Mutating a nanobody against a Bacteroidota acylphosphatase

The target was acylphosphatase from Bacteroidota: MNSLTRAGITVSGRVQGVGFRMWVKHQARSLDLSGFVRNCPDGSVYVEAEGGKEHVMQLISLCSTGPERSQVVDISYSFMPPTGTPEFIIR

The starting nanobody, numbered sequentially along its chain, was: QVQLQESGGGLVQPGGSLRLSCAASGTDASSEFMGWYRQAPGKERELVASIVRDGFPNYAESVEGRFTISRDNVKNTLYLQMNSLKPEDTAMYYCRDFDRGSWGQGTQVTVSS

The two are predicted to dock like this:
């Protein structure tokens, strides 16, 4: 049985209105990760990603720089119990 | 927790090179994910480069091809090799341990003709 890792990721800076959520969805799906991405009321972007640990860490690293139009000021993350989510979606 | 000590900053002419070091110490010195940030006066702090243990580095577009992040997992030291430096690279450079949310005190890099 493969072990799953799930992380909650918060990205702040100029990260809304720059295609960040669509970009995250594409990166996560290419890494076979499930979860979601959403905009937060405070201007940050929140991501939960679940799958193999190496791919979760890769997504976190990618989010630390973001897509070209973004400017990431800070990133933080924490691990949480997996939920068995089957897809990656935008919320 | 973890203590981070940056070094290697200084004054350099455009086109020059510097190598920054960040030594990690403490009871939990080993980290999965580390990076370098910089902050110029009057600007927001920005990520310059990040690296996962035994993984791929990632770079801000403004430094891609000029800067190289690396780490020595035996010495628990993070490096930033900065080549082809430009005046716009002038900033305080900070080391960060993302696992613990820790920051170093910073090392100043000044690029001026």
């Amino acid at each position: 049985m493969n072990s799953l890792t799930r992380a909650g990721i918060t990205v702040s800076g100029r990260v809304q209105g720059v295609g960040f959520r669509m970009w995250v969805k594409h990166q996560a799906r290419s890494l076979d990760l499930s979860g979601f991405v959403r905009n937060c009321p405070d201007g940050s972007v929140y991501v939960e990603a679940e799958g193999g640990k190496e791919h979760v860490m890769q997504l976190i690293s990618l989010c630390s720089t973001g897509p070209e139009r973004s400017q990431v000021v800070d990133i933080s993350y924490s691990f949480m119990p997996p939920t068995g989510t089957p897809e990656f979606i935008i919320r | 927790q973890v203590q981070l000590q940056e070094s290697g900053g200084g004054l350099v002419q455009p086109g020059g090179s510097l190598r920054l070091s960040c030594a990690a110490s403490g009871t939990d010195a080993s980290s999965e994910f580390m990076g370098w940030y910089r902050q110029a006066p009057g600007k927001e702090r920005e990520l310059v480069a990040s690296i996962v243990r035994d993984g791929f580095p990632n770079y801000a577009e403004s430094v891609e091809g000029r800067f190289t992040i690396s780490r020595d997992n035996v010495k628990n030291t993070l490096y930033l090799q900065m080549n082809s430096l430009k005046p716009e690279d002038t900033a305080m450079y900070y080391c960060r341990d993302f696992d613990r949310g820790s920051w170093g005190q910073g090392t100043q890099v000044t690029v001026s003709s």

All structures and binding outcomes here were computed, with no measured affinities behind them.

The first mutant carried F33L in CDR1, where the phenylalanine lay against target residues I60, S61 and Y77. The calculation was essentially indifferent, and F33 stayed. Leucine still reached I60 and S61 but not Y77, while the binder's F98 picked up Y77, its S50 hydrogen-bonded to target S61, and its E32 packed against target K53. These gains may have offset the loss of the ring.

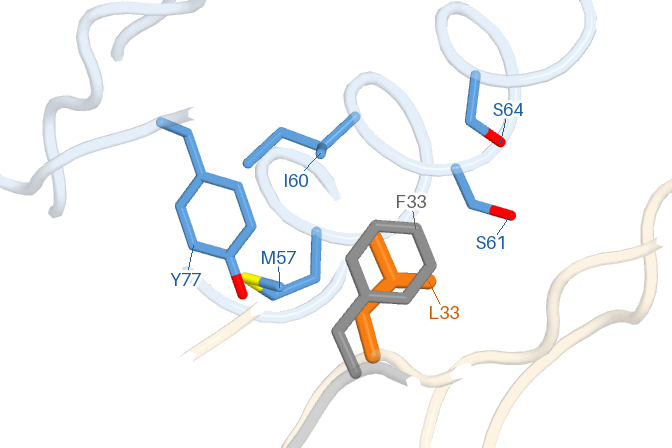
F33L beside target M57, I60, S61, S64 and Y77, with the old side chain gray, the new one orange and target residues blue. In every panel, a dashed line is a polar contact in that particular model; the description keeps to bonds found in a majority of the models.

F98N replaced a CDR3 ring that rested on I75, in a strand of the target. This mutant was disfavored by the calculation. It could not be placed reliably, so there were no new contacts to read, but a small polar amide was probably a poor partner for isoleucine.

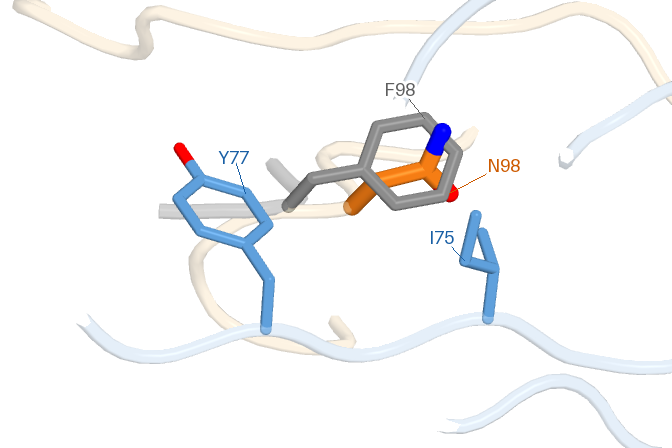
F98N with target I75 and Y77.

F56Y and F98Y together added a hydroxyl to each of two binder rings: F56 in CDR2, which grazed target Q58 and S61, and F98, on target I75. The calculation disfavored the pair and gave no dependable binding geometry. Burying a hydroxyl near I75 might have been costly, consistent with F98N, but neither mutation was tested alone.

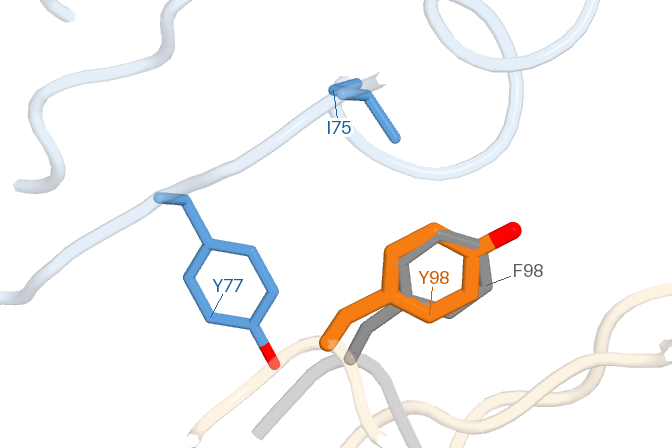
F98Y with target I75 and Y77.

V52T altered a CDR2 valine that touched M57 on the target's helix. It was favored, and became the best design so far. Threonine, similar in shape to valine, kept the M57 contact. Binder E32 now packed against target K53, its salt-bridge partner, but like charges also drew close: binder R53 to target K53, and binder D54 to target E54. A hydroxyl may have suited a partly exposed site, although these mixed contacts did not clearly explain the gain.

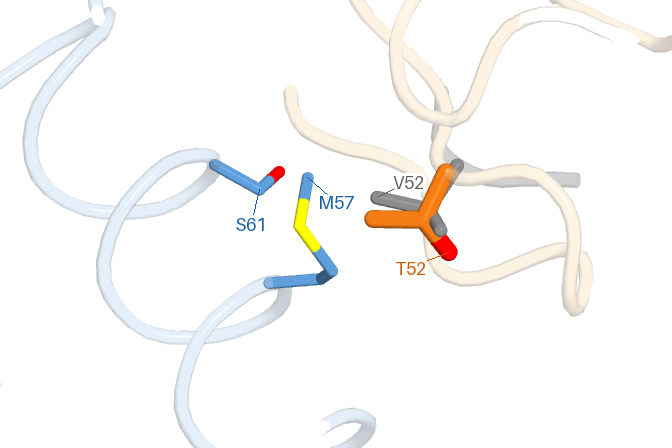
V52T with target M57 and S61.

With T52 carried forward, D99W replaced a CDR3 aspartate that hydrogen-bonded to target Y77. The mutant was disfavored. Tryptophan lay against target Y77 and F79, and binder S50 gained a hydrogen bond to target S61, but the bond to Y77 was gone, as was the packing of binder F98 on Y77 and of binder E32 on target K53. The bulky indole seemed to disturb more than it added, even though binder R53 was no longer near K53.

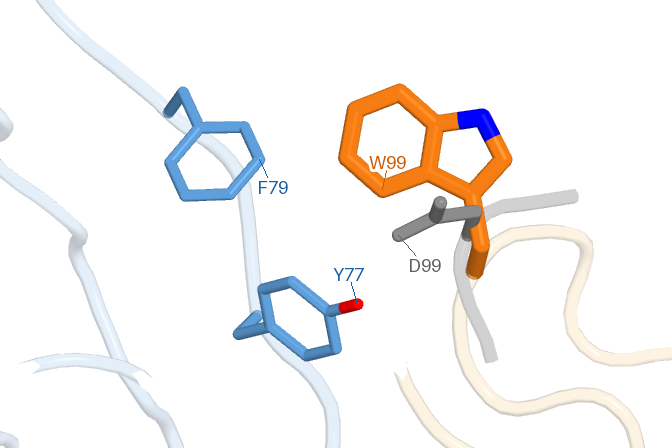
D99W with target Y77 and F79.

D99E lengthened that same hydrogen-bond partner of target Y77 by one methylene. The calculation showed no real preference, so aspartate remained. Glutamate only brushed Y77, which suggested that the hydrogen bond was worth little, and that tryptophan had suffered more from its bulk than from losing that bond.

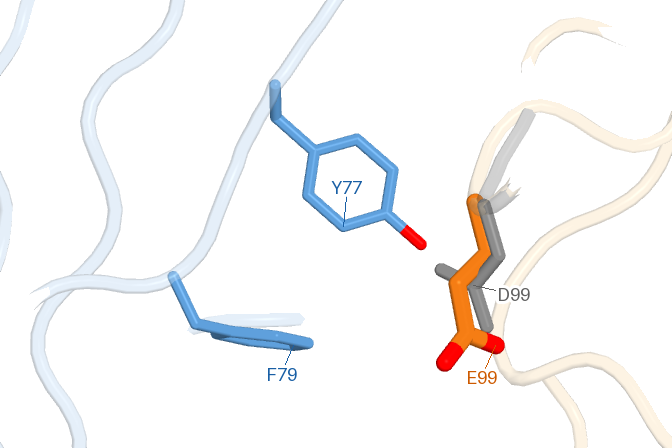
D99E with target Y77 and F79.

In CDR2, S50I put a branched hydrocarbon in place of a serine hydrogen-bonded to target S64. This was strongly disfavored, and no reliable complex emerged. Isoleucine could not supply the hydrogen bond and was probably too large to sit so close to the helix.

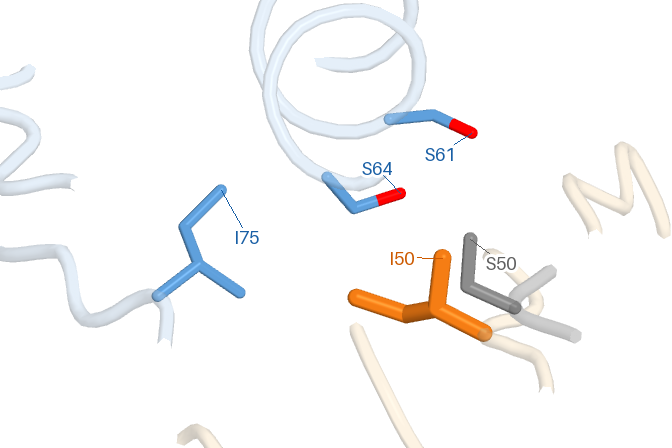
S50I with target S61, S64 and I75.

The next mutant combined F33A and Y59K. In the best design so far, binder F33 spread across target M57, I60, S61, S64 and Y77, whereas Y59 in CDR2 made only glancing contact with target T65. The calculation heavily disfavored the combination and left its placement uncertain. Alanine plausibly left a hollow between the target's helix and strand, though the lysine may also have contributed.

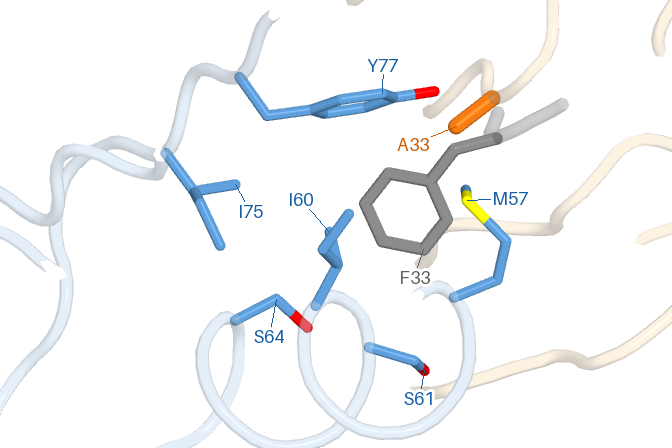
F33A with target M57, I60, S61, S64, I75 and Y77.

P57T and D99T changed a CDR2 proline that skimmed target S61 and the CDR3 aspartate bonded to target Y77. The pair was neither favored nor disfavored, and was not kept. Each threonine reproduced its predecessor's contact. Elsewhere, binder S50 gained a hydrogen bond to target S61, binder N58 stopped packing on S61, and binder R53 drew away from target K53. Position 99 apparently did not need a negative charge.

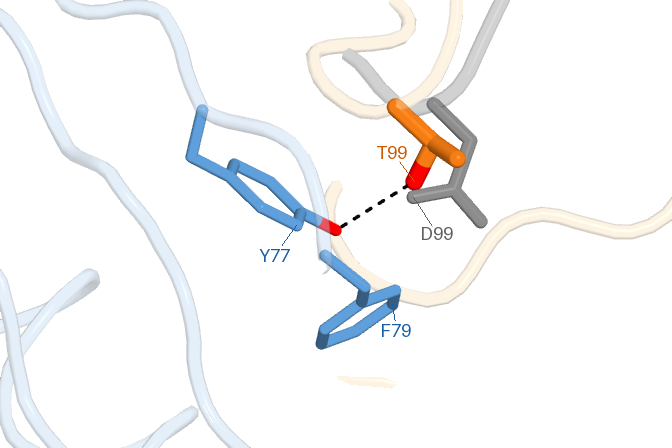
D99T with target Y77 and F79.

F33H came paired with N58S. Binder F33 bridged the target's helix and Y77, while N58 in CDR2 packed against target S61 and T65, hydrogen-bonding to T65 and to the backbone of S61. This mutant was strongly disfavored by the calculation, with no trustworthy pose. A polar imidazole may have been ill suited to the largely hydrophobic patch around target M57, I60 and Y77, but its effect could not be separated from the serine's.

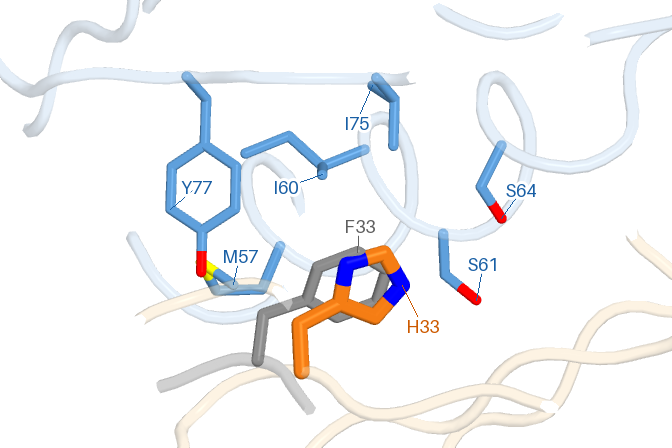
F33H with target M57, I60, S61, S64, I75 and Y77.

F56T and R96Y were then made together. Binder F56 by now lay against target Q58, S61 and L62, and R96 in CDR3 formed a salt bridge with target D74 and a hydrogen bond to the backbone of target I75. The pair was disfavored by a wide margin. The binder found no well-defined position, perhaps because it had lost holds on both helix and strand.

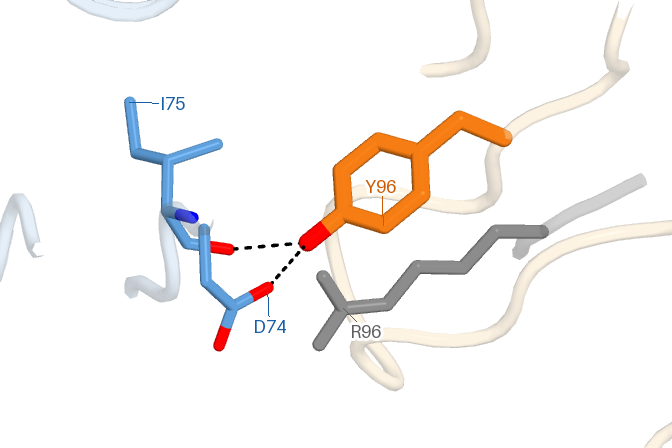
R96Y, from the double mutant, with target D74 and I75.

R96Y alone replaced the arginine that engaged target D74 and I75, leaving binder F56 intact. The calculation strongly disfavored it, again without a credible pose. This mutation was thus damaging by itself, most likely because neutral tyrosine could not replace a positive charge paired with the aspartate.

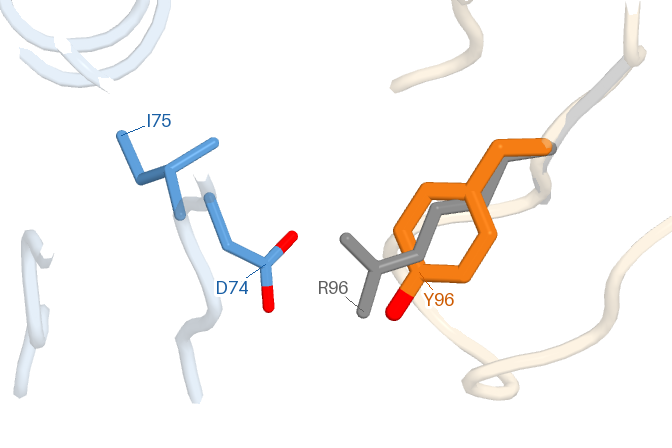
R96Y laid onto the earlier design's pose, with target D74 and I75.

Another mutant joined F33L to G101Q. Binder F33 covered target M57, I60, S61, S64 and Y77, while G101 in CDR3 had no consistent contact with the target. The calculation favored this mutant, making it the best design so far. Leucine touched target S61 and Y77, and glutamine just reached target S76. Binder L47 and E61 gained packing on target T65 and E68 respectively, and binder S50 hydrogen-bonded to target S61, while binder R96 lost its bond to the target's I75 backbone. The interface may have settled a little differently. F33L had been neutral earlier, but that was before V52T, so the gain could not be assigned to G101Q alone.

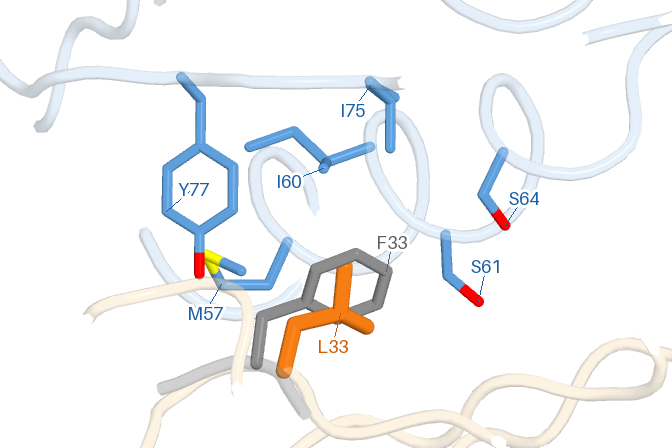
F33L with target M57, I60, S61, S64, I75 and Y77.

N58A and F98I were added to that design. Binder N58 had packed on target S61, L62 and T65, with hydrogen bonds to T65 and the S61 backbone, and binder F98 had rested on target I75 and Y77. The mutant was strongly favored and took over as the best design so far. Alanine retained packing on S61 and L62, and isoleucine on I75. In the binder's framework, E44 now met target V73, and L47 gave up target T65 while forming a backbone-to-backbone hydrogen bond with target V72. Binder S50 also bonded to the backbone of target S61. The smaller side chains plausibly let the framework approach the target's strand, though their separate contributions were unknown.

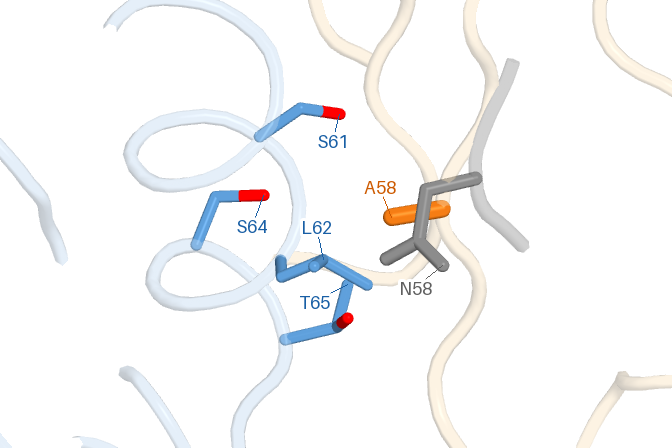
N58A with target S61, L62, S64 and T65.

On that background, F56N and P57F changed neighbors in CDR2: the ring lying on target Q58, S61 and L62, and the proline lightly touching S61. The calculation heavily disfavored the result and could not settle on a complex. A ring at 57 apparently did not substitute for one at 56, and removing proline may also have altered the loop.

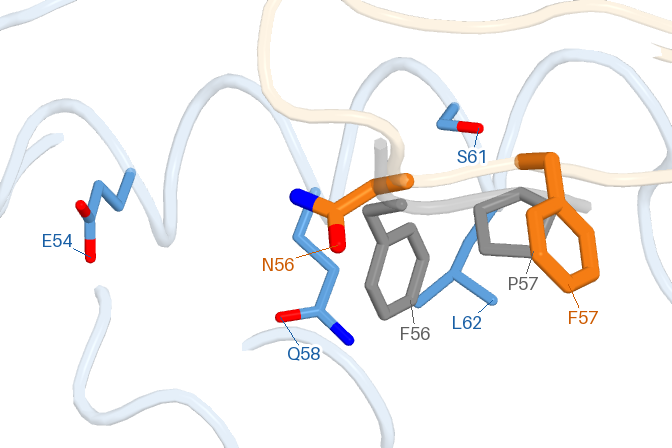
F56N and P57F with target E54, Q58, S61 and L62.

F56S changed only the binder's ring over target Q58, S61 and L62. It was strongly disfavored. Serine made no more than a faint contact with S61, and although binder R96 regained its hydrogen bond to the target's I75 backbone, that did not compensate. The likely cause was the loss of broad packing against the helix.

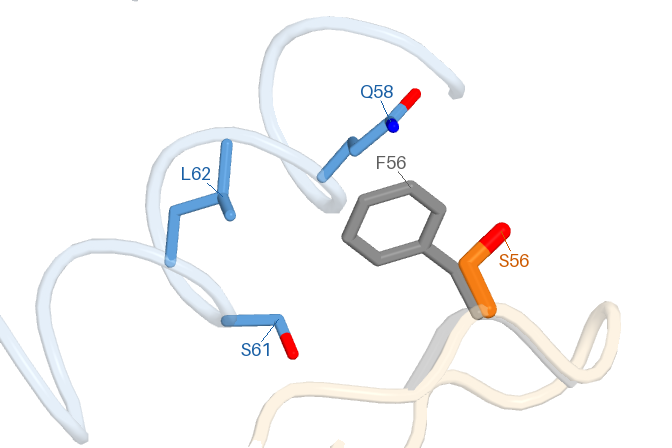
F56S with target Q58, S61 and L62.

The best design overall, strongly favored by the calculation over the starting nanobody and confidently modelled on the target, carried F33L, V52T, N58A, F98I and G101Q: QVQLQESGGGLVQPGGSLRLSCAASGTDASSELMGWYRQAPGKERELVASITRDGFPAYAESVEGRFTISRDNVKNTLYLQMNSLKPEDTAMYYCRDIDRQSWGQGTQVTVSS

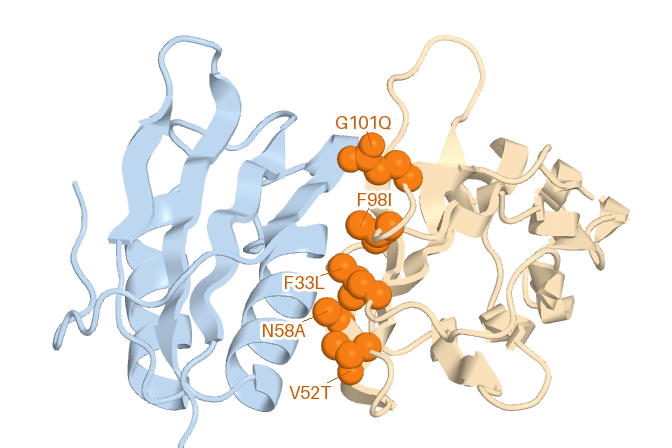
The whole final complex, with the target pale blue, the binder pale orange and side chains that differ from the start as orange spheres.

Taken together, the predictions favored a binder that held both the target's helix, from K53 to T65, and its strand, from V72 to Y77. The clearest requirements, each shown by a single mutation, were a positive side chain at binder position 96 facing target D74, a large hydrophobic ring at 56 over target Q58, S61 and L62, and a small hydrogen-bonding serine at 50 beside target S61 and S64. The predictions also favored nonpolar residues at binder positions 33 and 98, with leucine and isoleucine sufficient, and threonine over valine at 52 against target M57. Alanine at 58 together with isoleucine at 98 gave the largest predicted gain, accompanied by backbone pairing with the strand. Binder position 99 accepted aspartate, glutamate or threonine.

The changes to avoid, by the same predictions, were tyrosine for the binder's R96, a small polar residue at 56, a bulky hydrophobe at 50 or 99, and a polar group at 98. Alanine or histidine at 33 also looked unfavorable, though each was seen only alongside a second mutation.